The binder covered a mostly helical surface on the target, an ABM domain-containing protein from Pseudomonadota. This surface was rich in alanine and other nonpolar residues, with a few charged side chains among them. The starting design, an 85-residue minibinder, lay against it using its first and third helices.

Target sequence: MAVTEIVRLRPAEGVDEETFLAASEVFEQDYVRHRQGFIRRTLLRGDDGDWAVIVDWATITDAEASMAAFPTDAASAPFKAVLDPATFEMKRYVVERIFEPS

Starting binder sequence: NDDDNPPNEPPEARALRREVEEVKRAYEGLMLRLREGVPIEDLERTLAAAERHLAALEELGVGKTDRIALRFVIAGLRKAIRALQ

Backbone model:
Amino acid sequence: MAVTEIVRLRPAEGVDEETFLAASEVFEQDYVRHRQGFIRRTLLRGDDGDWAVIVDWATITDAEASMAAFPTDAASAPFKAVLDPATFEMKRYVVERIFEPS
Amino acid sequence: NDDDNPPNEPPEARALRREVEEVKRAYEGLMLRLREGVPIEDLERTLAAAERHLAALEELGVGKTDRIALRFVIAGLRKAIRALQ
């Protein structure tokens, strides 16, 4: 029932790391944390200019609603402005098991 | 000038903005129903409209936020169409 989204993406041409991180923070504050079913977002930086985001959702419906609204919601605009939309790829997984340290 | 809210905006830009909002709404509705199934014709029609409106906004040099949104809408519609083929 809980789902995890894994997103691959790259900053738009000419966007430096500081600008990208700042835009991601605004997006987290203004869009992501207000989404129904949002659990956790993890922003990952790769060695080759790629980035990844892991987002945990309470239900697939919550994840789908967020992804459907993302392109058009005004609160996501600052983040979208620093992304290359052609590089945006998402895959969604059902959470089967979480193993935590004791 | 890529101003989202230019002063004295021409009437065609206001009309175009309304059409862009219709495409955004159509897109969101299609994406919410995608897992259940949508006709590929609806995706294709919405894609064609999004591409036309993006081109028109670019020609007028207005609607920066709308142009960004439409690029993401177009990418999403293209991915959805590929998944159905």

All structures were predicted, and every change in binding came from a model's assessment of those interfaces, with nothing measured. Each mutant was compared with the parent sequence, meaning the best design up to that point.

## Mutant 1: A69S

A69S, in the binder's third helix, ranked about level with the parent sequence. Ala69 had only grazed target Pro71 and Thr72, whereas the serine hydroxyl formed a hydrogen bond to the Pro71 backbone. Binder Lys79 also moved its backbone hydrogen bond from target Phe88 to Met90. The added polar contact brought no clear benefit, and the mutation was not kept.

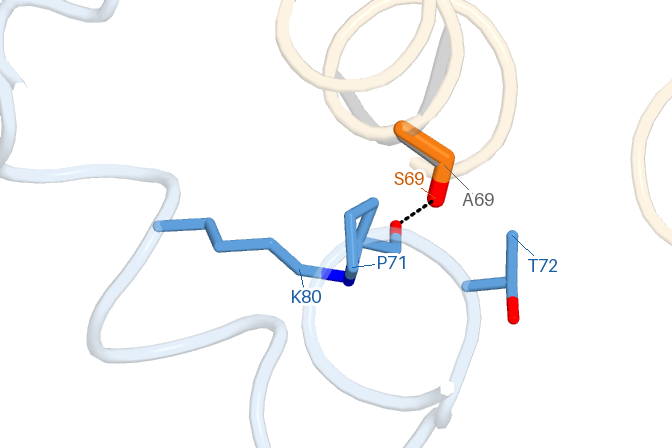
A69S beside target Pro71, Thr72 and Lys80, with the old side chain in gray, the new one in orange and target residues in blue. Dashes in these pictures mark polar contacts in a single prediction; the discussion ignores those that don't recur across predictions.

## Mutant 2: F72W

F72W was predicted to improve binding. Phe72, on the third helix, had rested against target Phe70, Pro71, Lys80, Leu83 and Pro85. Tryptophan held all of these and also reached Phe88, while binder Ala75 gained packing against target Pro85 and binder Lys79 gained a hydrogen bond to its backbone. The larger ring probably filled this mostly hydrophobic pocket more completely. The mutant became the parent sequence.

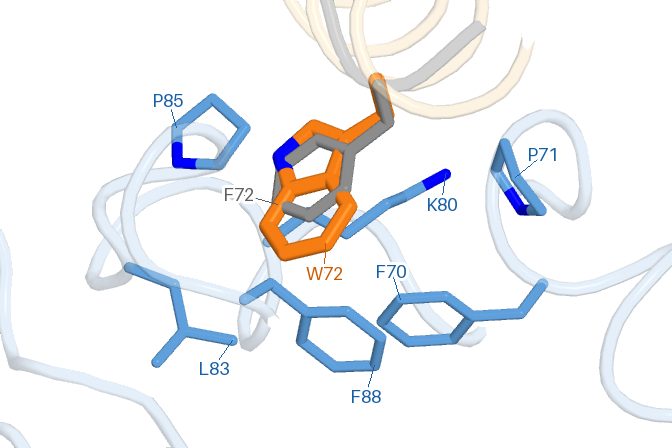
F72W among target Phe70, Pro71, Lys80, Leu83, Pro85 and Phe88.

## Mutant 3: W72D

W72D scored far below the parent sequence. The model could no longer place the binder with confidence, so no new contacts could be assigned. Aspartate removed the broad ring that had lain in the pocket and offered a charge that would be costly to bury among nonpolar groups. Trp72 was retained.

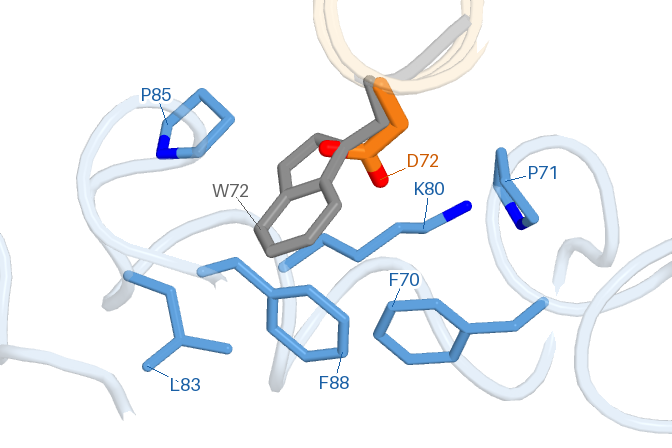
W72D laid onto the earlier design's pose, with target Phe70, Pro71, Lys80, Leu83, Pro85 and Phe88.

## Mutant 4: R35L

With R35L, the binder was less likely to bind, by the model. Arg35, on the first helix, had lain against target Ile60 and Glu64 and formed a salt bridge with the glutamate. Leucine, shorter and uncharged, only brushed Glu64, and binder Leu32 lost its contact with target Ala65. The position seemed to need reach, positive charge or both, so arginine stayed.

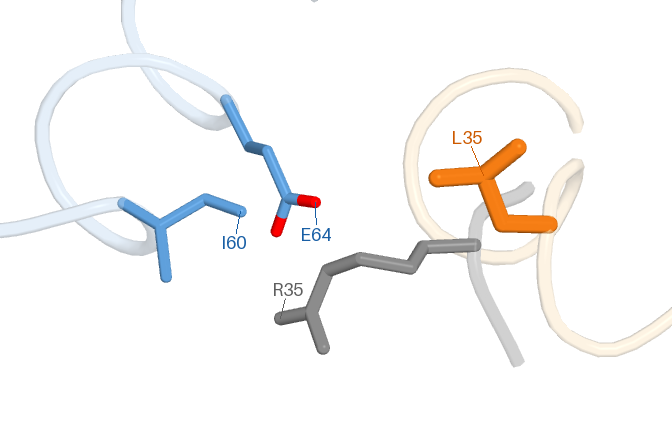
R35L next to target Ile60 and Glu64.

## Mutant 5: A69M

A69M ranked lower than the parent sequence. Methionine made firmer contact with target Thr72 than alanine had, and binder Glu28 also came to rest on that threonine. However, binder Ala75 and Lys79 both lost their contacts with target Pro85. The longer side chain may have shifted the third helix, gaining locally at the expense of contacts farther along. The mutation was dropped.

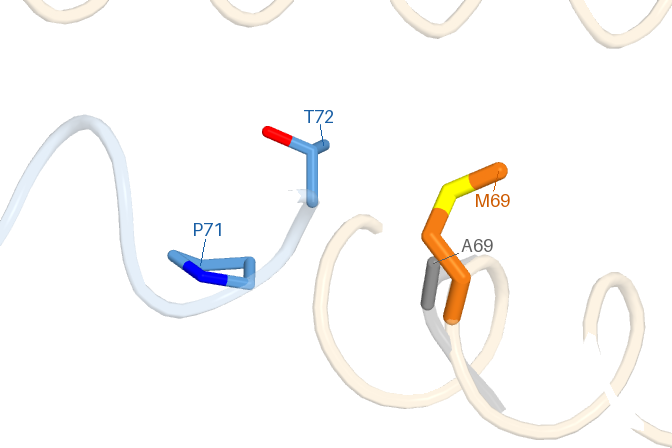
A69M next to target Pro71 and Thr72.

## Mutant 6: L32V

The first-helix mutation L32V was predicted to destabilize the complex. Leu32 had covered target Ala65 and Ala68, while valine made only glancing contact with Glu64 and Ala68. Alanines project very little from a helix, so the binder probably had to supply the length needed to meet them. Leucine remained in place.

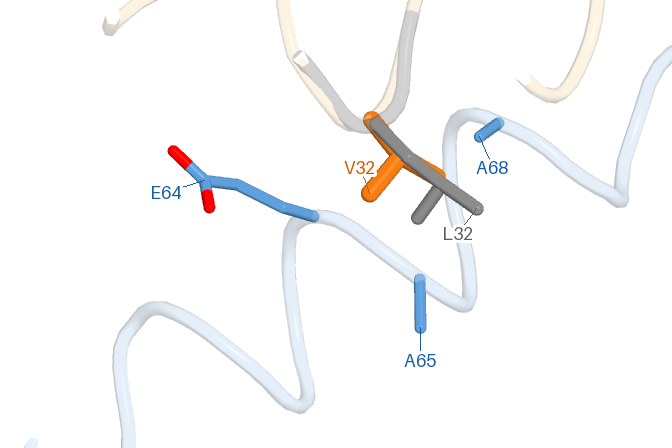
L32V facing target Glu64, Ala65 and Ala68.

## Mutant 7: W72T

W72T ranked far lower than the parent sequence and left the model without a reliable binding pose. Threonine carries no charge, but it is much too small to span the pocket from target Phe70 to Phe88 as tryptophan had. Together with the aspartate mutant, this suggested that losing the large ring was damaging in itself. The parent sequence was unchanged.

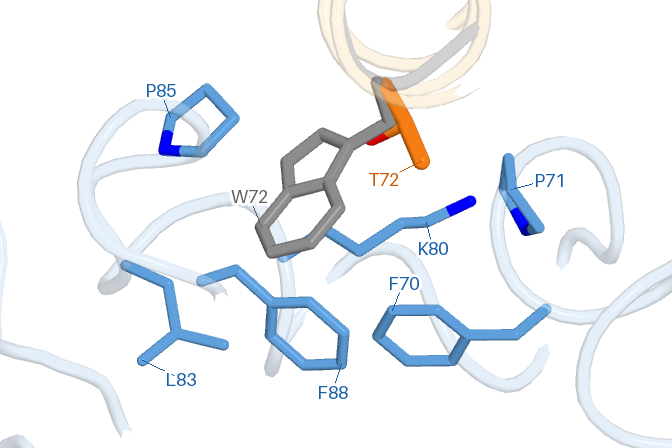
W72T laid onto the earlier design's pose, with target Phe70, Pro71, Lys80, Leu83, Pro85 and Phe88.

## Mutant 8: L32H

L32H was predicted to impair binding. Histidine still lay against target Ala68 but gave up leucine's contact with Ala65. Its flat, polar ring was probably a poorer match for these methyl groups than a flexible hydrocarbon side chain. As with valine, the lower rank came with the loss of Ala65, and Leu32 was kept.

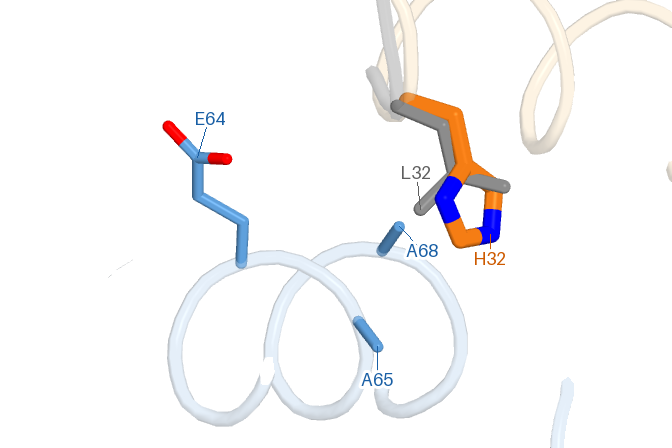
L32H facing target Glu64, Ala65 and Ala68.

## Mutant 9: G76F

G76F scored above the parent sequence. Gly76, one turn along the third helix from Trp72, had made no consistent contact with the target. Phenylalanine reached target Met67, Phe70, Pro71 and Phe88, the last three of which also touched Trp72. It appeared to fill vacant space and extend the same hydrophobic cluster, and replacing glycine may also have steadied the helix. This design, carrying F72W and G76F, became the parent sequence.

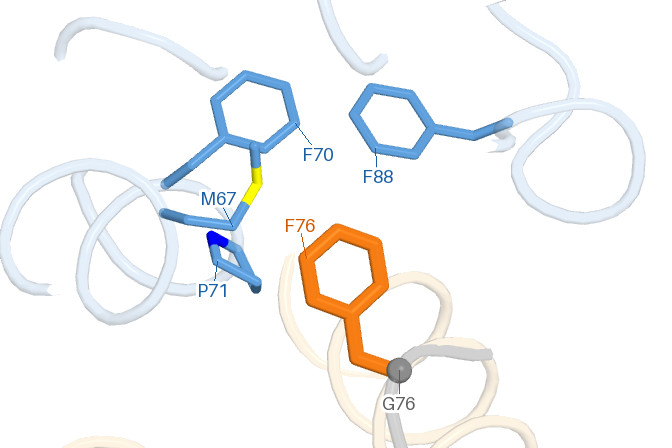
G76F among target Met67, Phe70, Pro71 and Phe88.

## Mutant 10: A69S

On the parent sequence that now contained Trp72 and Phe76, A69S left predicted binding essentially unchanged. Serine again replaced alanine's light touch on target Pro71 and Thr72 with a hydrogen bond to the Pro71 backbone. That bond may only have repaid the cost of taking the hydroxyl out of water. Ala69 was retained.

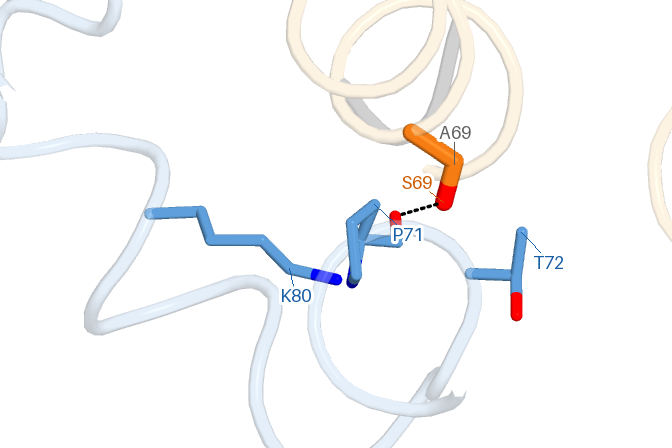
A69S beside target Pro71, Thr72 and Lys80.

## Mutant 11: N1S

N1S scored about the same as the parent sequence. The residue sat in the loop at the binder's amino terminus, where neither asparagine nor serine made lasting contact with the target. Exchanging small polar residues there had little to act on, and the mutation was not carried forward.

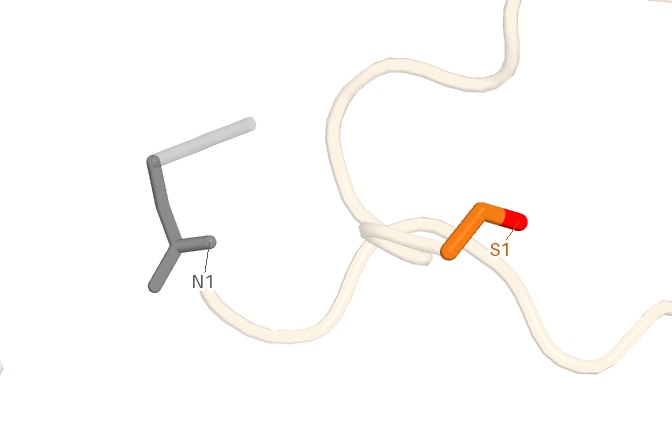
N1S with the old binder laid onto the new pose and no target residue near enough to draw.

## Mutant 12: V73F

By the model, V73F made the binder far less likely to bind. Val73, on the third helix, had only skimmed target Pro71 and Thr72. Phenylalanine pressed against both, and binder Tyr27 gained contact with target Ala68. However, binder Trp72 lost a hydrogen bond that it made to the backbone of target Lys80 in the parent sequence. The ring may have been too bulky for the gap, disturbing the fit of the neighboring tryptophan. Valine stayed.

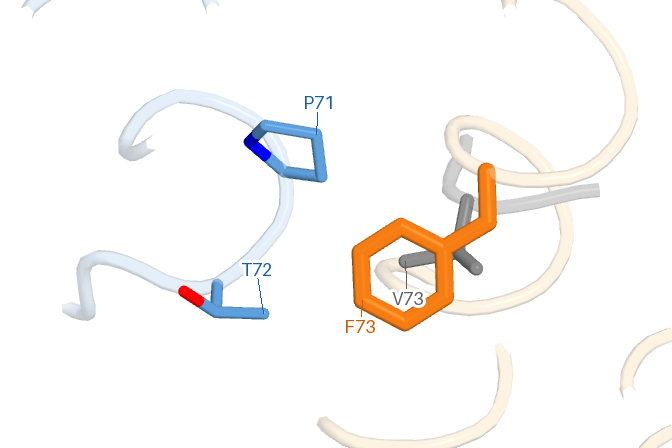
V73F against target Pro71 and Thr72.

## Mutant 13: R71Q

R71Q neither raised nor lowered the ranking appreciably. Although it adjoined Trp72 on the third helix, binder Arg71 had no steady contact with the target, and glutamine made none either. Its positive charge appeared to matter little to the interface. The parent sequence kept arginine.

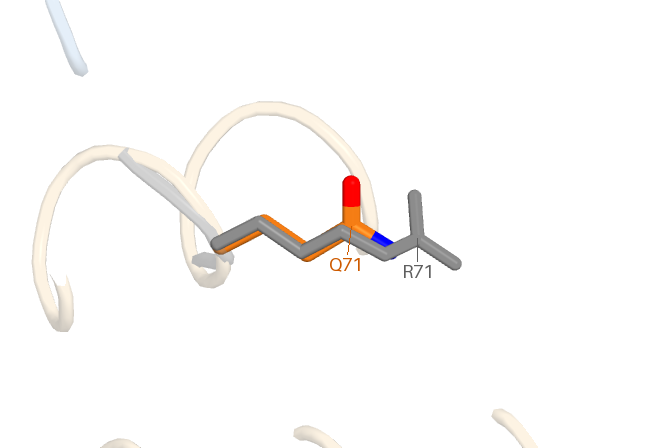
R71Q, with no target residue near enough to draw.

## Mutant 14: R35K

The R35K mutant was about as likely to bind as the parent sequence, by the model. Lysine preserved the salt bridge to target Glu64 and lay along that residue, giving up arginine's contact with Ile60. Set beside the leucine mutant, this suggested that a long, positive side chain able to pair with Glu64 mattered more than touching Ile60. With no clear gain, Arg35 remained.

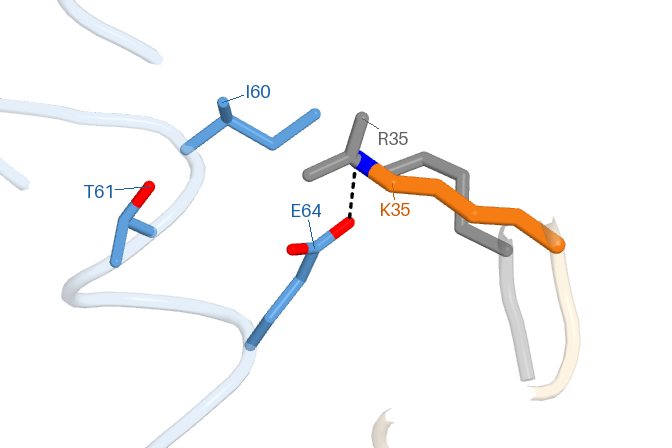
R35K near target Ile60, Thr61 and Glu64.

## Mutant 15: W72Y

W72Y scored below the parent sequence. Tyrosine kept contact with target Phe70, Pro71, Lys80 and Pro85, retained the hydrogen bond to the Lys80 backbone and added one to the Leu83 backbone. Binder Lys79 also gained a hydrogen bond to the backbone of target Ala86 and packing against Phe88. Yet the smaller ring no longer packed against Leu83 or Phe88. Filling the pocket seemed to be worth more than the extra hydrogen bonds, and tryptophan was kept.

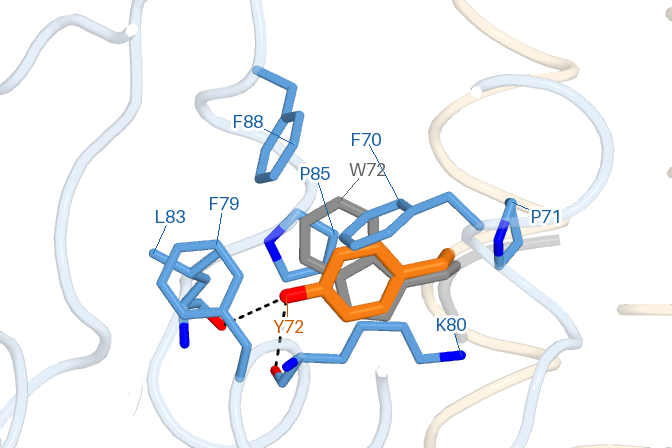
W72Y among target Phe70, Pro71, Phe79, Lys80, Leu83, Pro85 and Phe88.

## Mutant 16: V73Y

V73Y was predicted to impair binding severely. Like phenylalanine, tyrosine turned valine's slight contact with target Pro71 and Thr72 into closer packing. No contact was lost elsewhere, so the contacts alone did not explain the drop. The similar result for both aromatic residues pointed to a shortage of room, and the mutation was discarded.

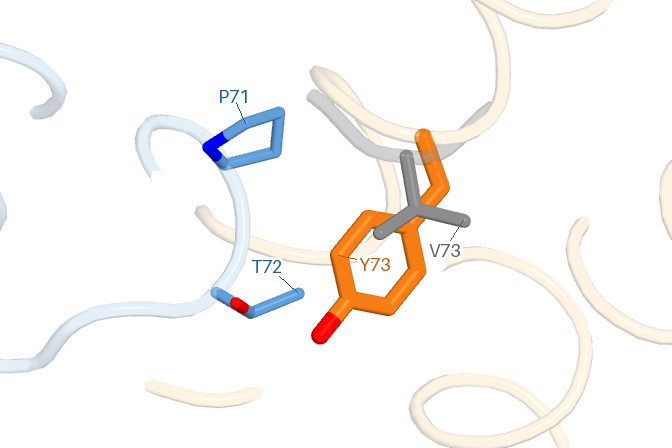
V73Y against target Pro71 and Thr72.

## Mutant 17: Y27F

Y27F, in the first helix, ranked higher than the parent sequence. Both rings rested on target Pro71, but in the mutant, binder Ile68 gained contact with target Ala77 and binder Lys79 with target Glu89. Removing the hydroxyl may have spared a polar group from burial or let the helices settle more closely, although the unchanged contact at position 27 left the cause uncertain. The mutation was kept.

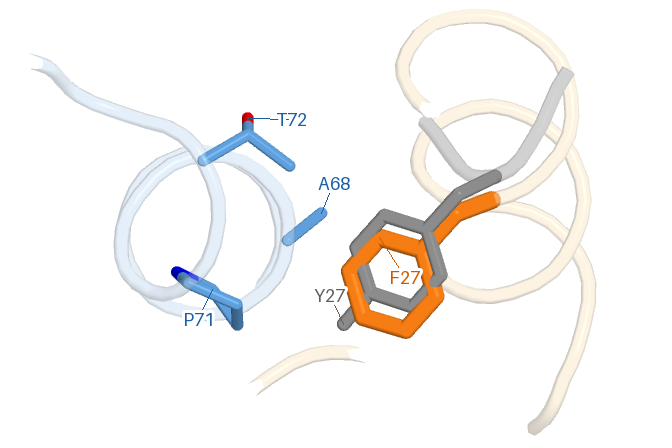
Y27F near target Ala68, Pro71 and Thr72.

## The final design and the target's preferences

The best design carried Y27F, F72W and G76F. It ranked far higher than the starting design, and its interface was predicted with confidence.

Final binder sequence: NDDDNPPNEPPEARALRREVEEVKRAFEGLMLRLREGVPIEDLERTLAAAERHLAALEELGVGKTDRIALRWVIAFLRKAIRALQ

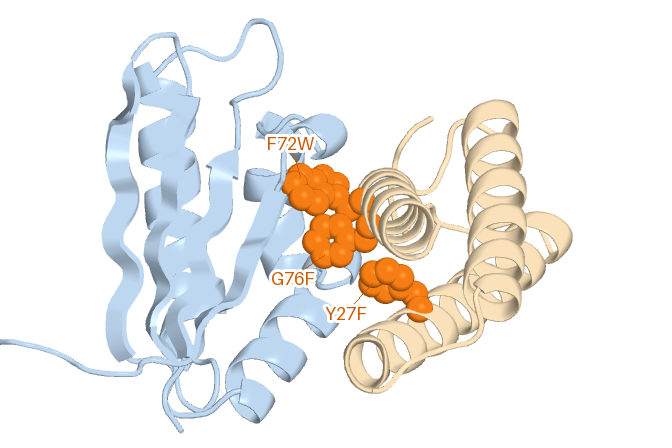
The whole final complex, with the target in pale blue, the binder in pale orange and the side chains that differ from the start as orange spheres.

The predictions favored large aromatic side chains in the hydrophobic region formed by target Met67, Phe70, Pro71, Leu83, Pro85 and Phe88. Tryptophan ranked highest of the residues tried at binder position 72, with phenylalanine at 76 filling the space beside it. On the first helix, the model preferred phenylalanine at 27 against target Pro71, leucine at 32 over the alanine surface around Ala68, and arginine or lysine at 35 to pair with Glu64. Binder Lys24, Met31, Thr65, Ile68, Ala75 and Lys79 completed the final interface but were never varied.

The changes most strongly disfavored were small polar or acidic residues at 72 and aromatic rings at 73. Tyrosine at 72, methionine at 69, valine or histidine at 32 and leucine at 35 also ranked lower. Extra hydrogen bonds did not by themselves lift a design, and added bulk was favored only where the target appeared to have room for it.